# Minibinder mutations against an SRPBCC domain-containing protein

Target, an SRPBCC domain-containing protein from Gammaproteobacteria: MKKIILGLISLGLISCASVNNEIVIEASPNEVWEVLTNTSAYAEWNPVILDPQGTFIEGGKVVMQFKEPSGKQYEIKAKVKQVVPEKLLNQYGGTWGIITFDHSYTLEQVPEGTKVTIHEDYKGLYVPFWDHSQMEVSYAKVNEALKKRVLFLKNDKS

Starting binder: QNPYAGFSPEEKEAEVKEVMAAYTLLVAKLIEAAKKGDNFSKEQILDMMEEAKKNFKEIMKMILQ

A model of the two together, with the target as the first chain:
């Protein structure tokens, strides 16, 4: 965290970081999207993003509880920046000039099914004092849980 | 433009409280870093404090318009 991020701060007085996680789910983009956007069912499958309130509509507000690997939970407020059905869900939040996040799910149809990319950019003066590597762990758990849920629902209907 | 345009007075008050909390946490981390002196020089910390102050003032102006 420290030296690379320190260099960015000392040059521009703003630090940046990002996390990225990809998974391939053997299902269509529609099948993945339906699970991803059904916020009322999140408690049934998502071990990280708890009790999301709101709807994924551009300009809308969503409030959720985020559970860290340590078990600590905290509230996240996000605004939906862009929704492209079955392709992109983009949200942002935080406090400008201190720390902000810009989070996306990107769905890409591939021969084996759907590639889901979770990507999040962080900006602000707080970034070098925060270990964002736990977010990489968390988003890997989200993607694995999403895959399990999608495949469960798909196979349950067979 | 102003990300707080269209906020109700209640939403602005809640946002002021969140911004104050975030700023307080950042300042505490800057003070801690100045005491350690291992990852940041004192000059770097002072520059970060000045930038934090500028950002805080700008945020508050946007909320309180």

Every structure here is computed, and every binding outcome is inferred from those structures rather than measured.

## Round 1: E to D at position 18, N to T at 55, E to A at 58

These mutations are predicted to leave binding about the same as in the parent, the best design so far, and are not kept. On helix 1, binder D18 preserves the salt bridge to target K77. On helix 2, T55 loses the hydrogen bond to the target G97 backbone, and both T55 and A58 largely release target W96. New packing by binder I59 and M62 may compensate.

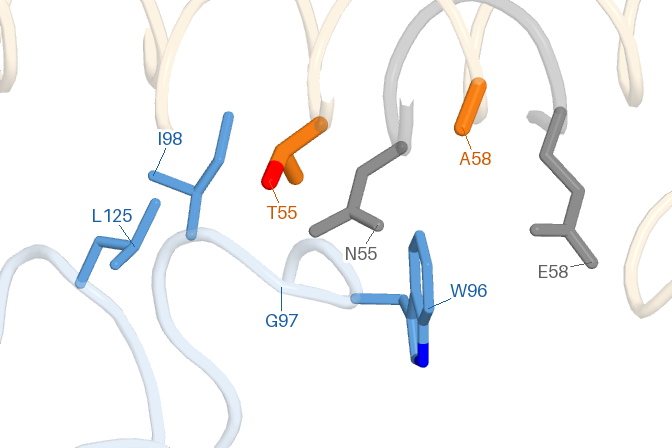
N to T at position 55 and E to A at 58 near target W96 and G97, with old side chains gray, new ones orange and target residues blue. These views use one predicted model apiece and draw its polar contacts as dashes; the text goes by what most predictions agree on, which may be fewer bonds.

## Round 2: E to R at position 18, K to R at 29, M to A at 48

This set is predicted to impair binding and is dropped. The pose shifts, and binder R18 trades the salt bridge with target K77 for hydrogen bonds to target G94 and T95. R29 adds a hydrogen bond to target Y126, while A48 still meets target F129. The charge reversal and reduced nonpolar bulk plausibly outweigh the new bonds.

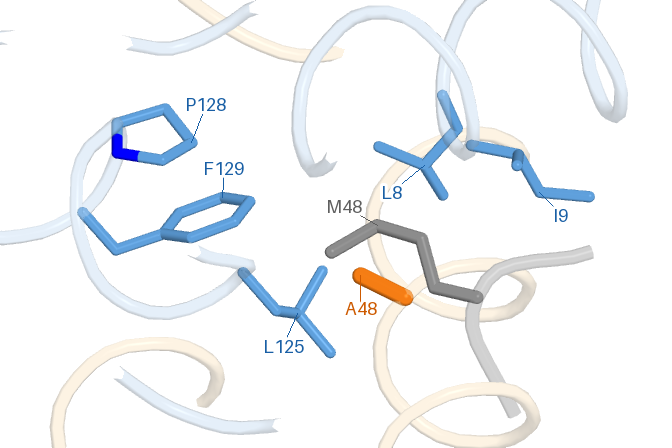
M to A at position 48, with target L125, P128 and F129.

## Round 3: K to R at position 12, L to D at 25

The pair is predicted to improve binding, and the variant becomes the parent. Both sites lie on binder helix 1, where position 12 has no lasting target contact before or after. D25 packs against target Y126 as leucine did, but also hydrogen-bonds to it. A carboxylate suits a tyrosine hydroxyl, making this the likelier, though unproven, source of the gain.

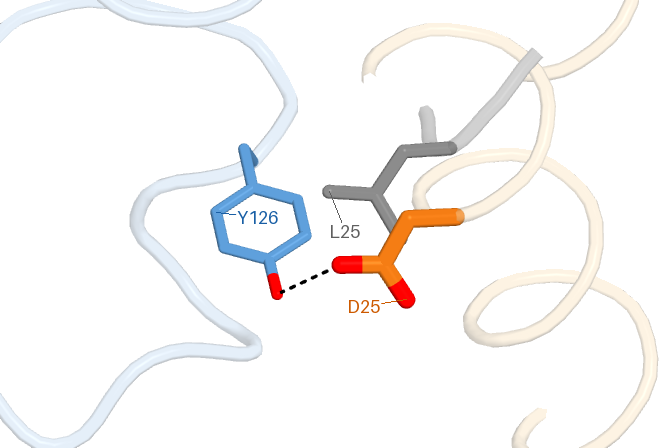
L to D at position 25, beside target Y126.

## Round 4: A to I at position 52, N to Q at 55, M to V at 62

Together, these helix 2 mutations are predicted to impair binding severely, so the parent stays. No reliable complex emerges. In the parent, binder A52 grazes target L125, M62 grazes target W96, and N55 bonds to the target G97 backbone. Larger side chains at 52 and 55 may crowd the target.

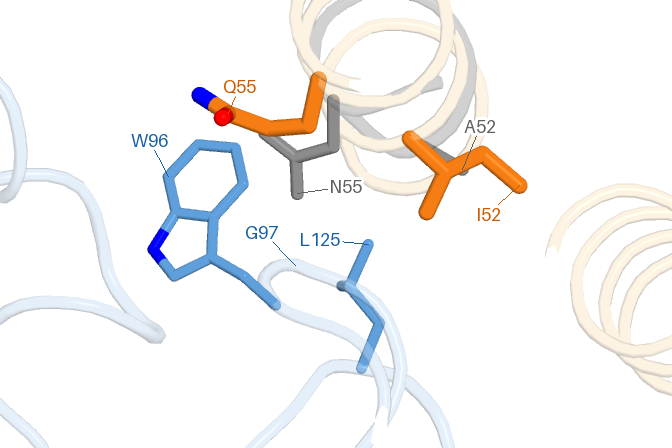
A to I at position 52 and N to Q at 55, overlaid on the parent's pose near target W96, G97 and L125.

## Round 5: L to V at position 26, F to Y at 40

These changes are predicted to impair binding and are set aside. The binder docks differently: V26 still contacts target L125, Y126 and F129, but loop residue 40 leaves target P128 and F129 to hydrogen-bond with target T95. The added hydroxyl may favor this other arrangement.

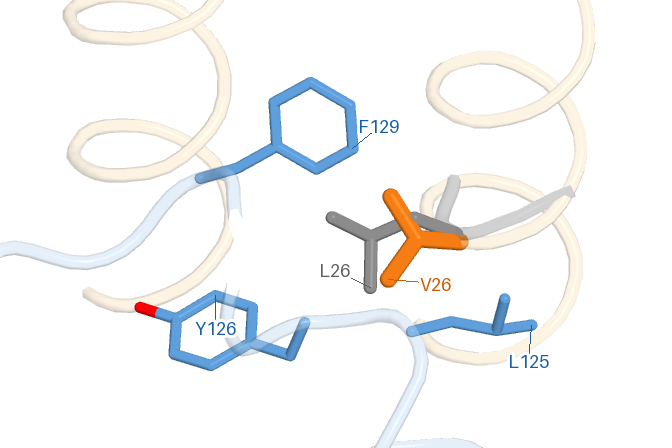
L to V at position 26 near target L125, Y126 and F129, with the parent overlaid on the new pose.

## Round 6: F to V at position 7, L to M at 26, N to W at 55

The combination is predicted to impair binding greatly and is discarded. Its placement on the target is uncertain. Binder loop residue F7 only brushes target K61 in the parent, whereas L26 and N55 are well engaged. A bulky tryptophan against the target G97 backbone is one plausible cause.

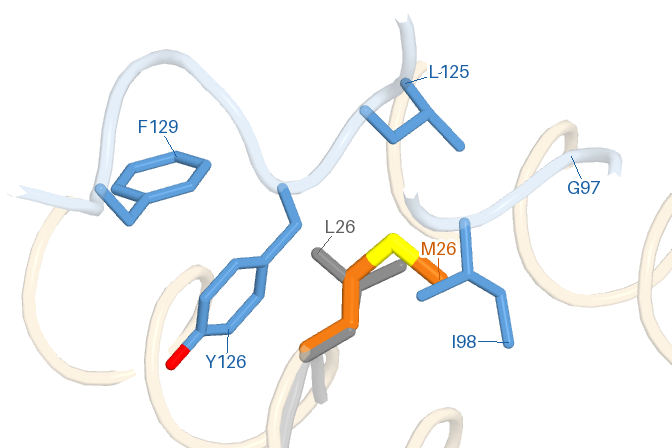
L to M at position 26, overlaid on the parent's pose among target I98, L125, Y126 and F129.

## Round 7: E to A at position 10, M to Y at 48, E to A at 58

This variant is predicted to impair binding sharply and is not kept. In the parent, binder E10 makes no lasting contact, M48 rests against target L125 and F129, and E58 meets target W96. Without a dependable pose for the variant, the cause remains unclear.

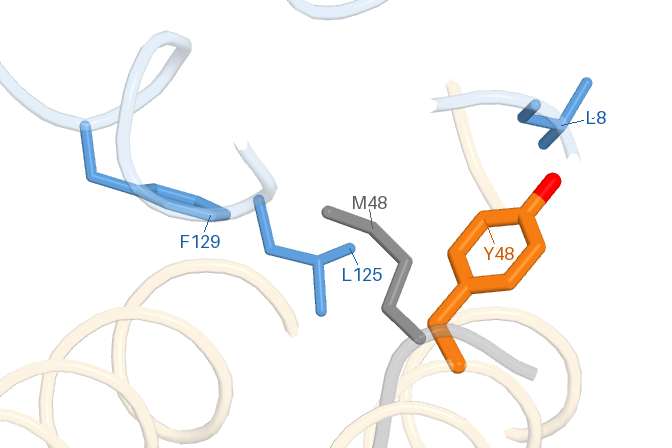
M to Y at position 48, overlaid on the parent's pose near target L125 and F129.

## Round 8: V to Y at position 19, A to F at 52

The two aromatic substitutions are predicted to impair binding heavily, leaving the parent in place. The binder adopts another pose, with Y19 against target F129 instead of T95, and F52 against target Y126 and F129. The original fit may lack room for one or both rings.

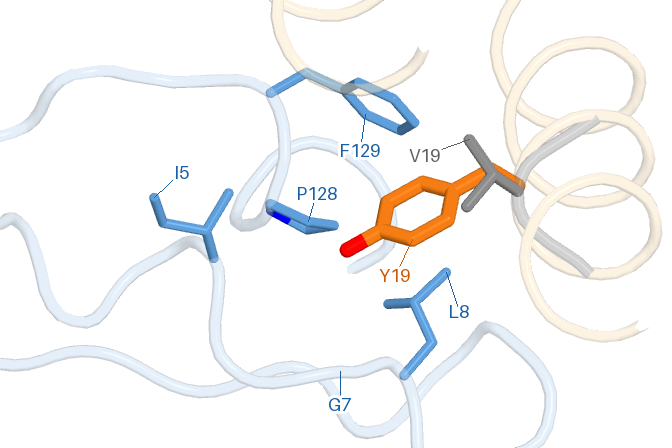
V to Y at position 19 near target P128 and F129, with the parent overlaid on the new pose.

## Round 9: E to L at position 58, M to K at 62

Binding is predicted to stay essentially unchanged, and the parent is retained. Binder L58 lies against target W96 as glutamate did, while K62 gives up a marginal contact with that ring. This end of helix 2 appears fairly tolerant.

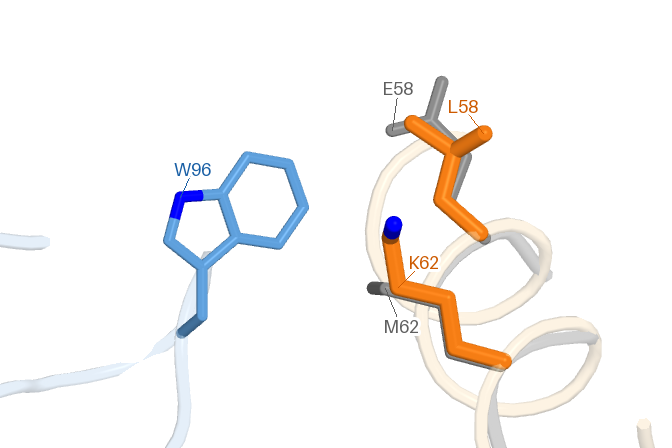
E to L at position 58 and M to K at 62, near target W96.

## Round 10: A to G at position 34, M to Y at 48, N to T at 55

The three mutations are predicted to impair binding substantially and are dropped. Binder Y48 adds contacts with target L6 and I9 and a hydrogen bond to the target L125 backbone. However, T55 loses its bond to target G97, binder L26 leaves target F129, and binder F40 leaves target P128. G34 makes no lasting contact but could destabilize helix 1.

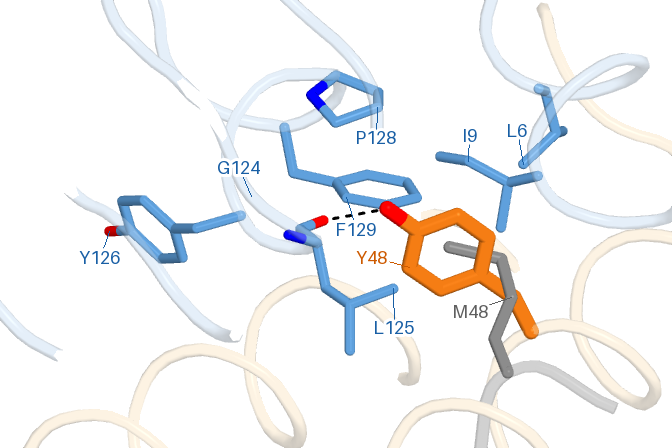
M to Y at position 48, with target L6, I9, L125 and F129.

## Round 11: L to I at position 26, E to V at 51, E to L at 58

This set is predicted to impair binding severely and is not adopted. No trustworthy pose results. Binder L58 was tolerated in round 9, which points toward I26 or V51. Both replace residues touching target L125 with beta-branched side chains, which are less favorable in helices.

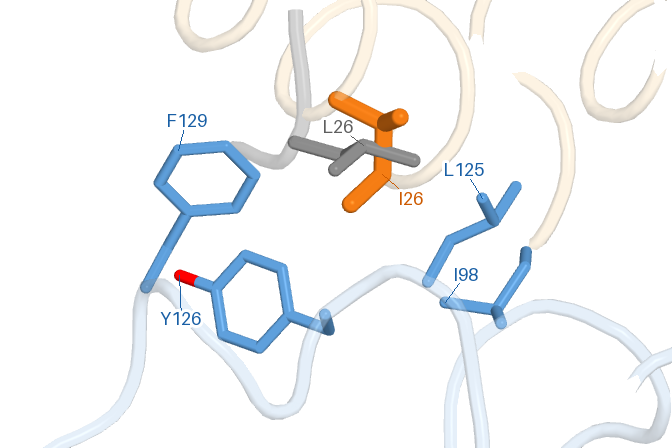
L to I at position 26, with target I98, L125, Y126 and F129.

## Round 12: Y to I at position 23, L to P at 26

These helix 1 mutations are predicted to impair binding greatly, and the parent stands. The complex cannot be modelled reliably. Binder Y23 only skims target I98, so proline is the stronger suspect: it removes leucine's packing and a backbone hydrogen bond donor within the helix.

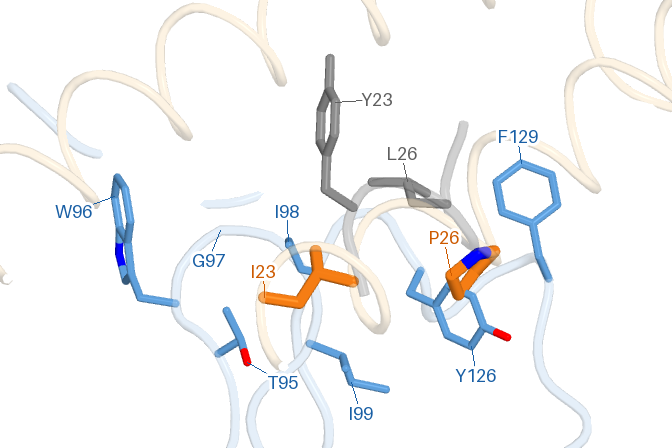
Y to I at position 23 and L to P at 26, overlaid on the parent's pose near target I98, Y126 and F129.

## Round 13: D to G at position 25, E to Y at 58, I to Q at 59

Combined, the changes are predicted to impair binding markedly and are discarded. Binder G25 loses the hydrogen bond and most packing with target Y126. Y58 no longer holds target W96, and Q59 exchanges packing on that residue for a hydrogen bond to its backbone. Binder N55 also switches its bond from target G97 to W96. Backbone bonds seemingly cannot replace the lost aromatic contacts.

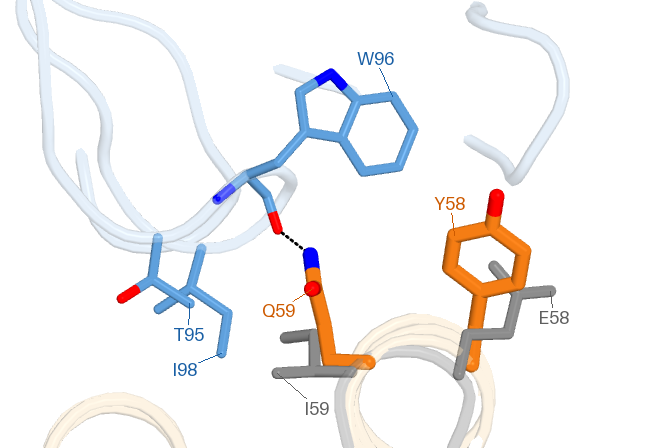
E to Y at position 58 and I to Q at 59, near target T95, W96 and I98.

## Round 14: Q to S at position 1, D to V at 47, M to Y at 48

This variant is predicted to improve binding and becomes the parent. Binder S1 makes no lasting contact, while V47 on helix 2 brushes target L6 and I9. Y48 keeps methionine's contacts with target L125 and F129 and adds P128, a surface suited to an aromatic ring. Binder I45 picks up target F129 as L26 releases it. Y48 also appears in rounds 7 and 10, so any benefit seems to depend on its companions, perhaps the nonpolar V47.

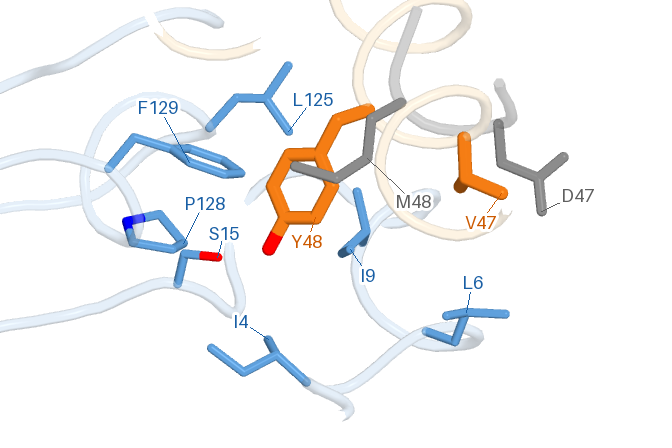
D to V at position 47 and M to Y at 48, with target L6, I9, L125, P128 and F129.

## Round 15: V to T at position 47, E to Q at 58, I to V at 59

Though conservative, these mutations are predicted to impair binding sharply and are not kept. Binder T47 loses the light contact with target L6 and I9, while Q58 and V59 still meet target W96. Binder L26 trades target I98 for F129, which binder I45 releases. These modest changes do not fully explain so large an effect.

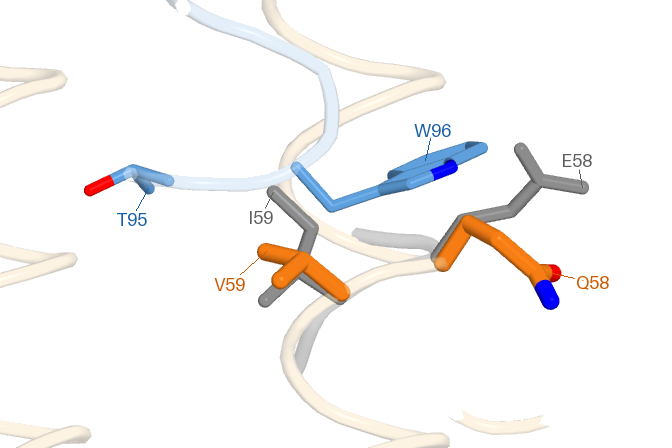
E to Q at position 58 and I to V at 59, near target T95 and W96.

## Round 16: N to T at position 55, E to L at 58

The pair is predicted to improve binding and is carried forward. Binder T55 stays against target G97 without the hydrogen bond, and L58 loses steady contact with target W96. The contacts do not explain the gain. Neither mutation comes with an improvement in earlier combinations, so their pairing or the new parent may matter.

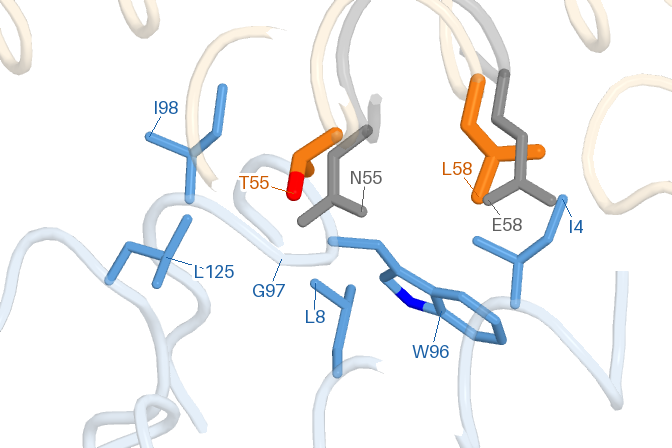
N to T at position 55 and E to L at 58, with target W96, G97 and I98.

## Round 17: L to Q at position 30, L to H at 64

Replacing these leucines is predicted to impair binding severely, so the parent remains. No credible pose is found. Binder L64 has no lasting target contact, but L30 on helix 1 helps enclose target F129, a nonpolar ring that glutamine probably suits poorly.

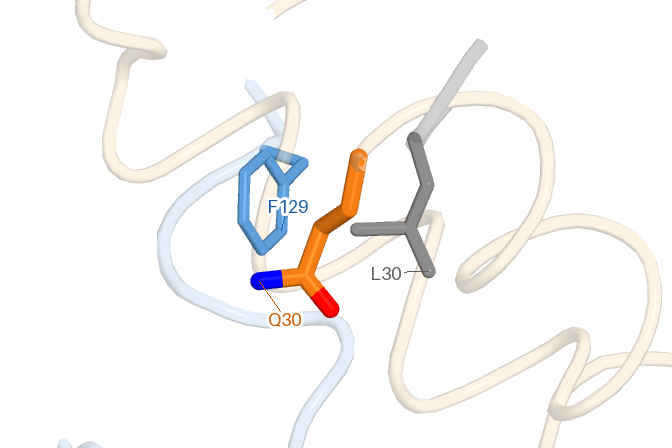
L to Q at position 30, overlaid on the parent's pose beside target F129.

## Round 18: L to W at position 26, A to F at 52

These enlargements are predicted to impair binding greatly and are dropped. The binder has no dependable placement. In the parent, L26 fits against target I98, L125 and Y126, and A52 skirts target L125. Two large rings probably overfill this space.

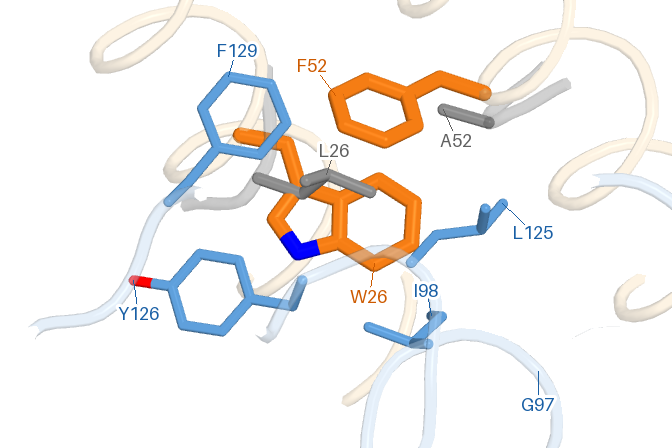
L to W at position 26 and A to F at 52, with target I98, L125, Y126 and F129.

## What the predictions favor

The best design comes from round 16 and carries S1, R12, D25, V47, Y48, T55 and L58. It is predicted to improve binding greatly over the start, with a confidently modelled interface.

Final binder: SNPYAGFSPEEREAEVKEVMAAYTDLVAKLIEAAKKGDNFSKEQILVYMEEAKKTFKLIMKMILQ

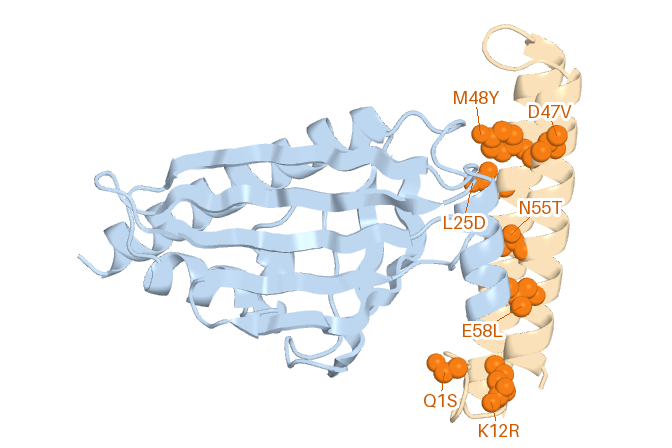
The final complex, with the target pale blue, the binder pale orange and side chains differing from the start as orange spheres.

The predictions favor a largely nonpolar grip on the target's loops. Binder L30, A33, F40, I45, Y48 and the chain of K29 surround target F129, with Y48 favored in the company of V47. Binder L26 packs against target I98, L125 and Y126, and E51 against L125. Compact V19 and A22 meet target T95, and I59 covers target W96 and I98.

The favored polar contacts are binder D25 with target Y126, and acidic binder residues 11 and 18 with target K61 and K77, although E18 also lies near the like-charged target E75. Position 55 suits a small side chain against target G97, with no hydrogen bond required.

The predictions disfavor every variant that replaces binder L26, enlarges positions 19, 52 or 55, reverses the charge at 18, or puts a polar residue at 30 or 59. Because each mutation comes with others, these preferences are inferences from combinations.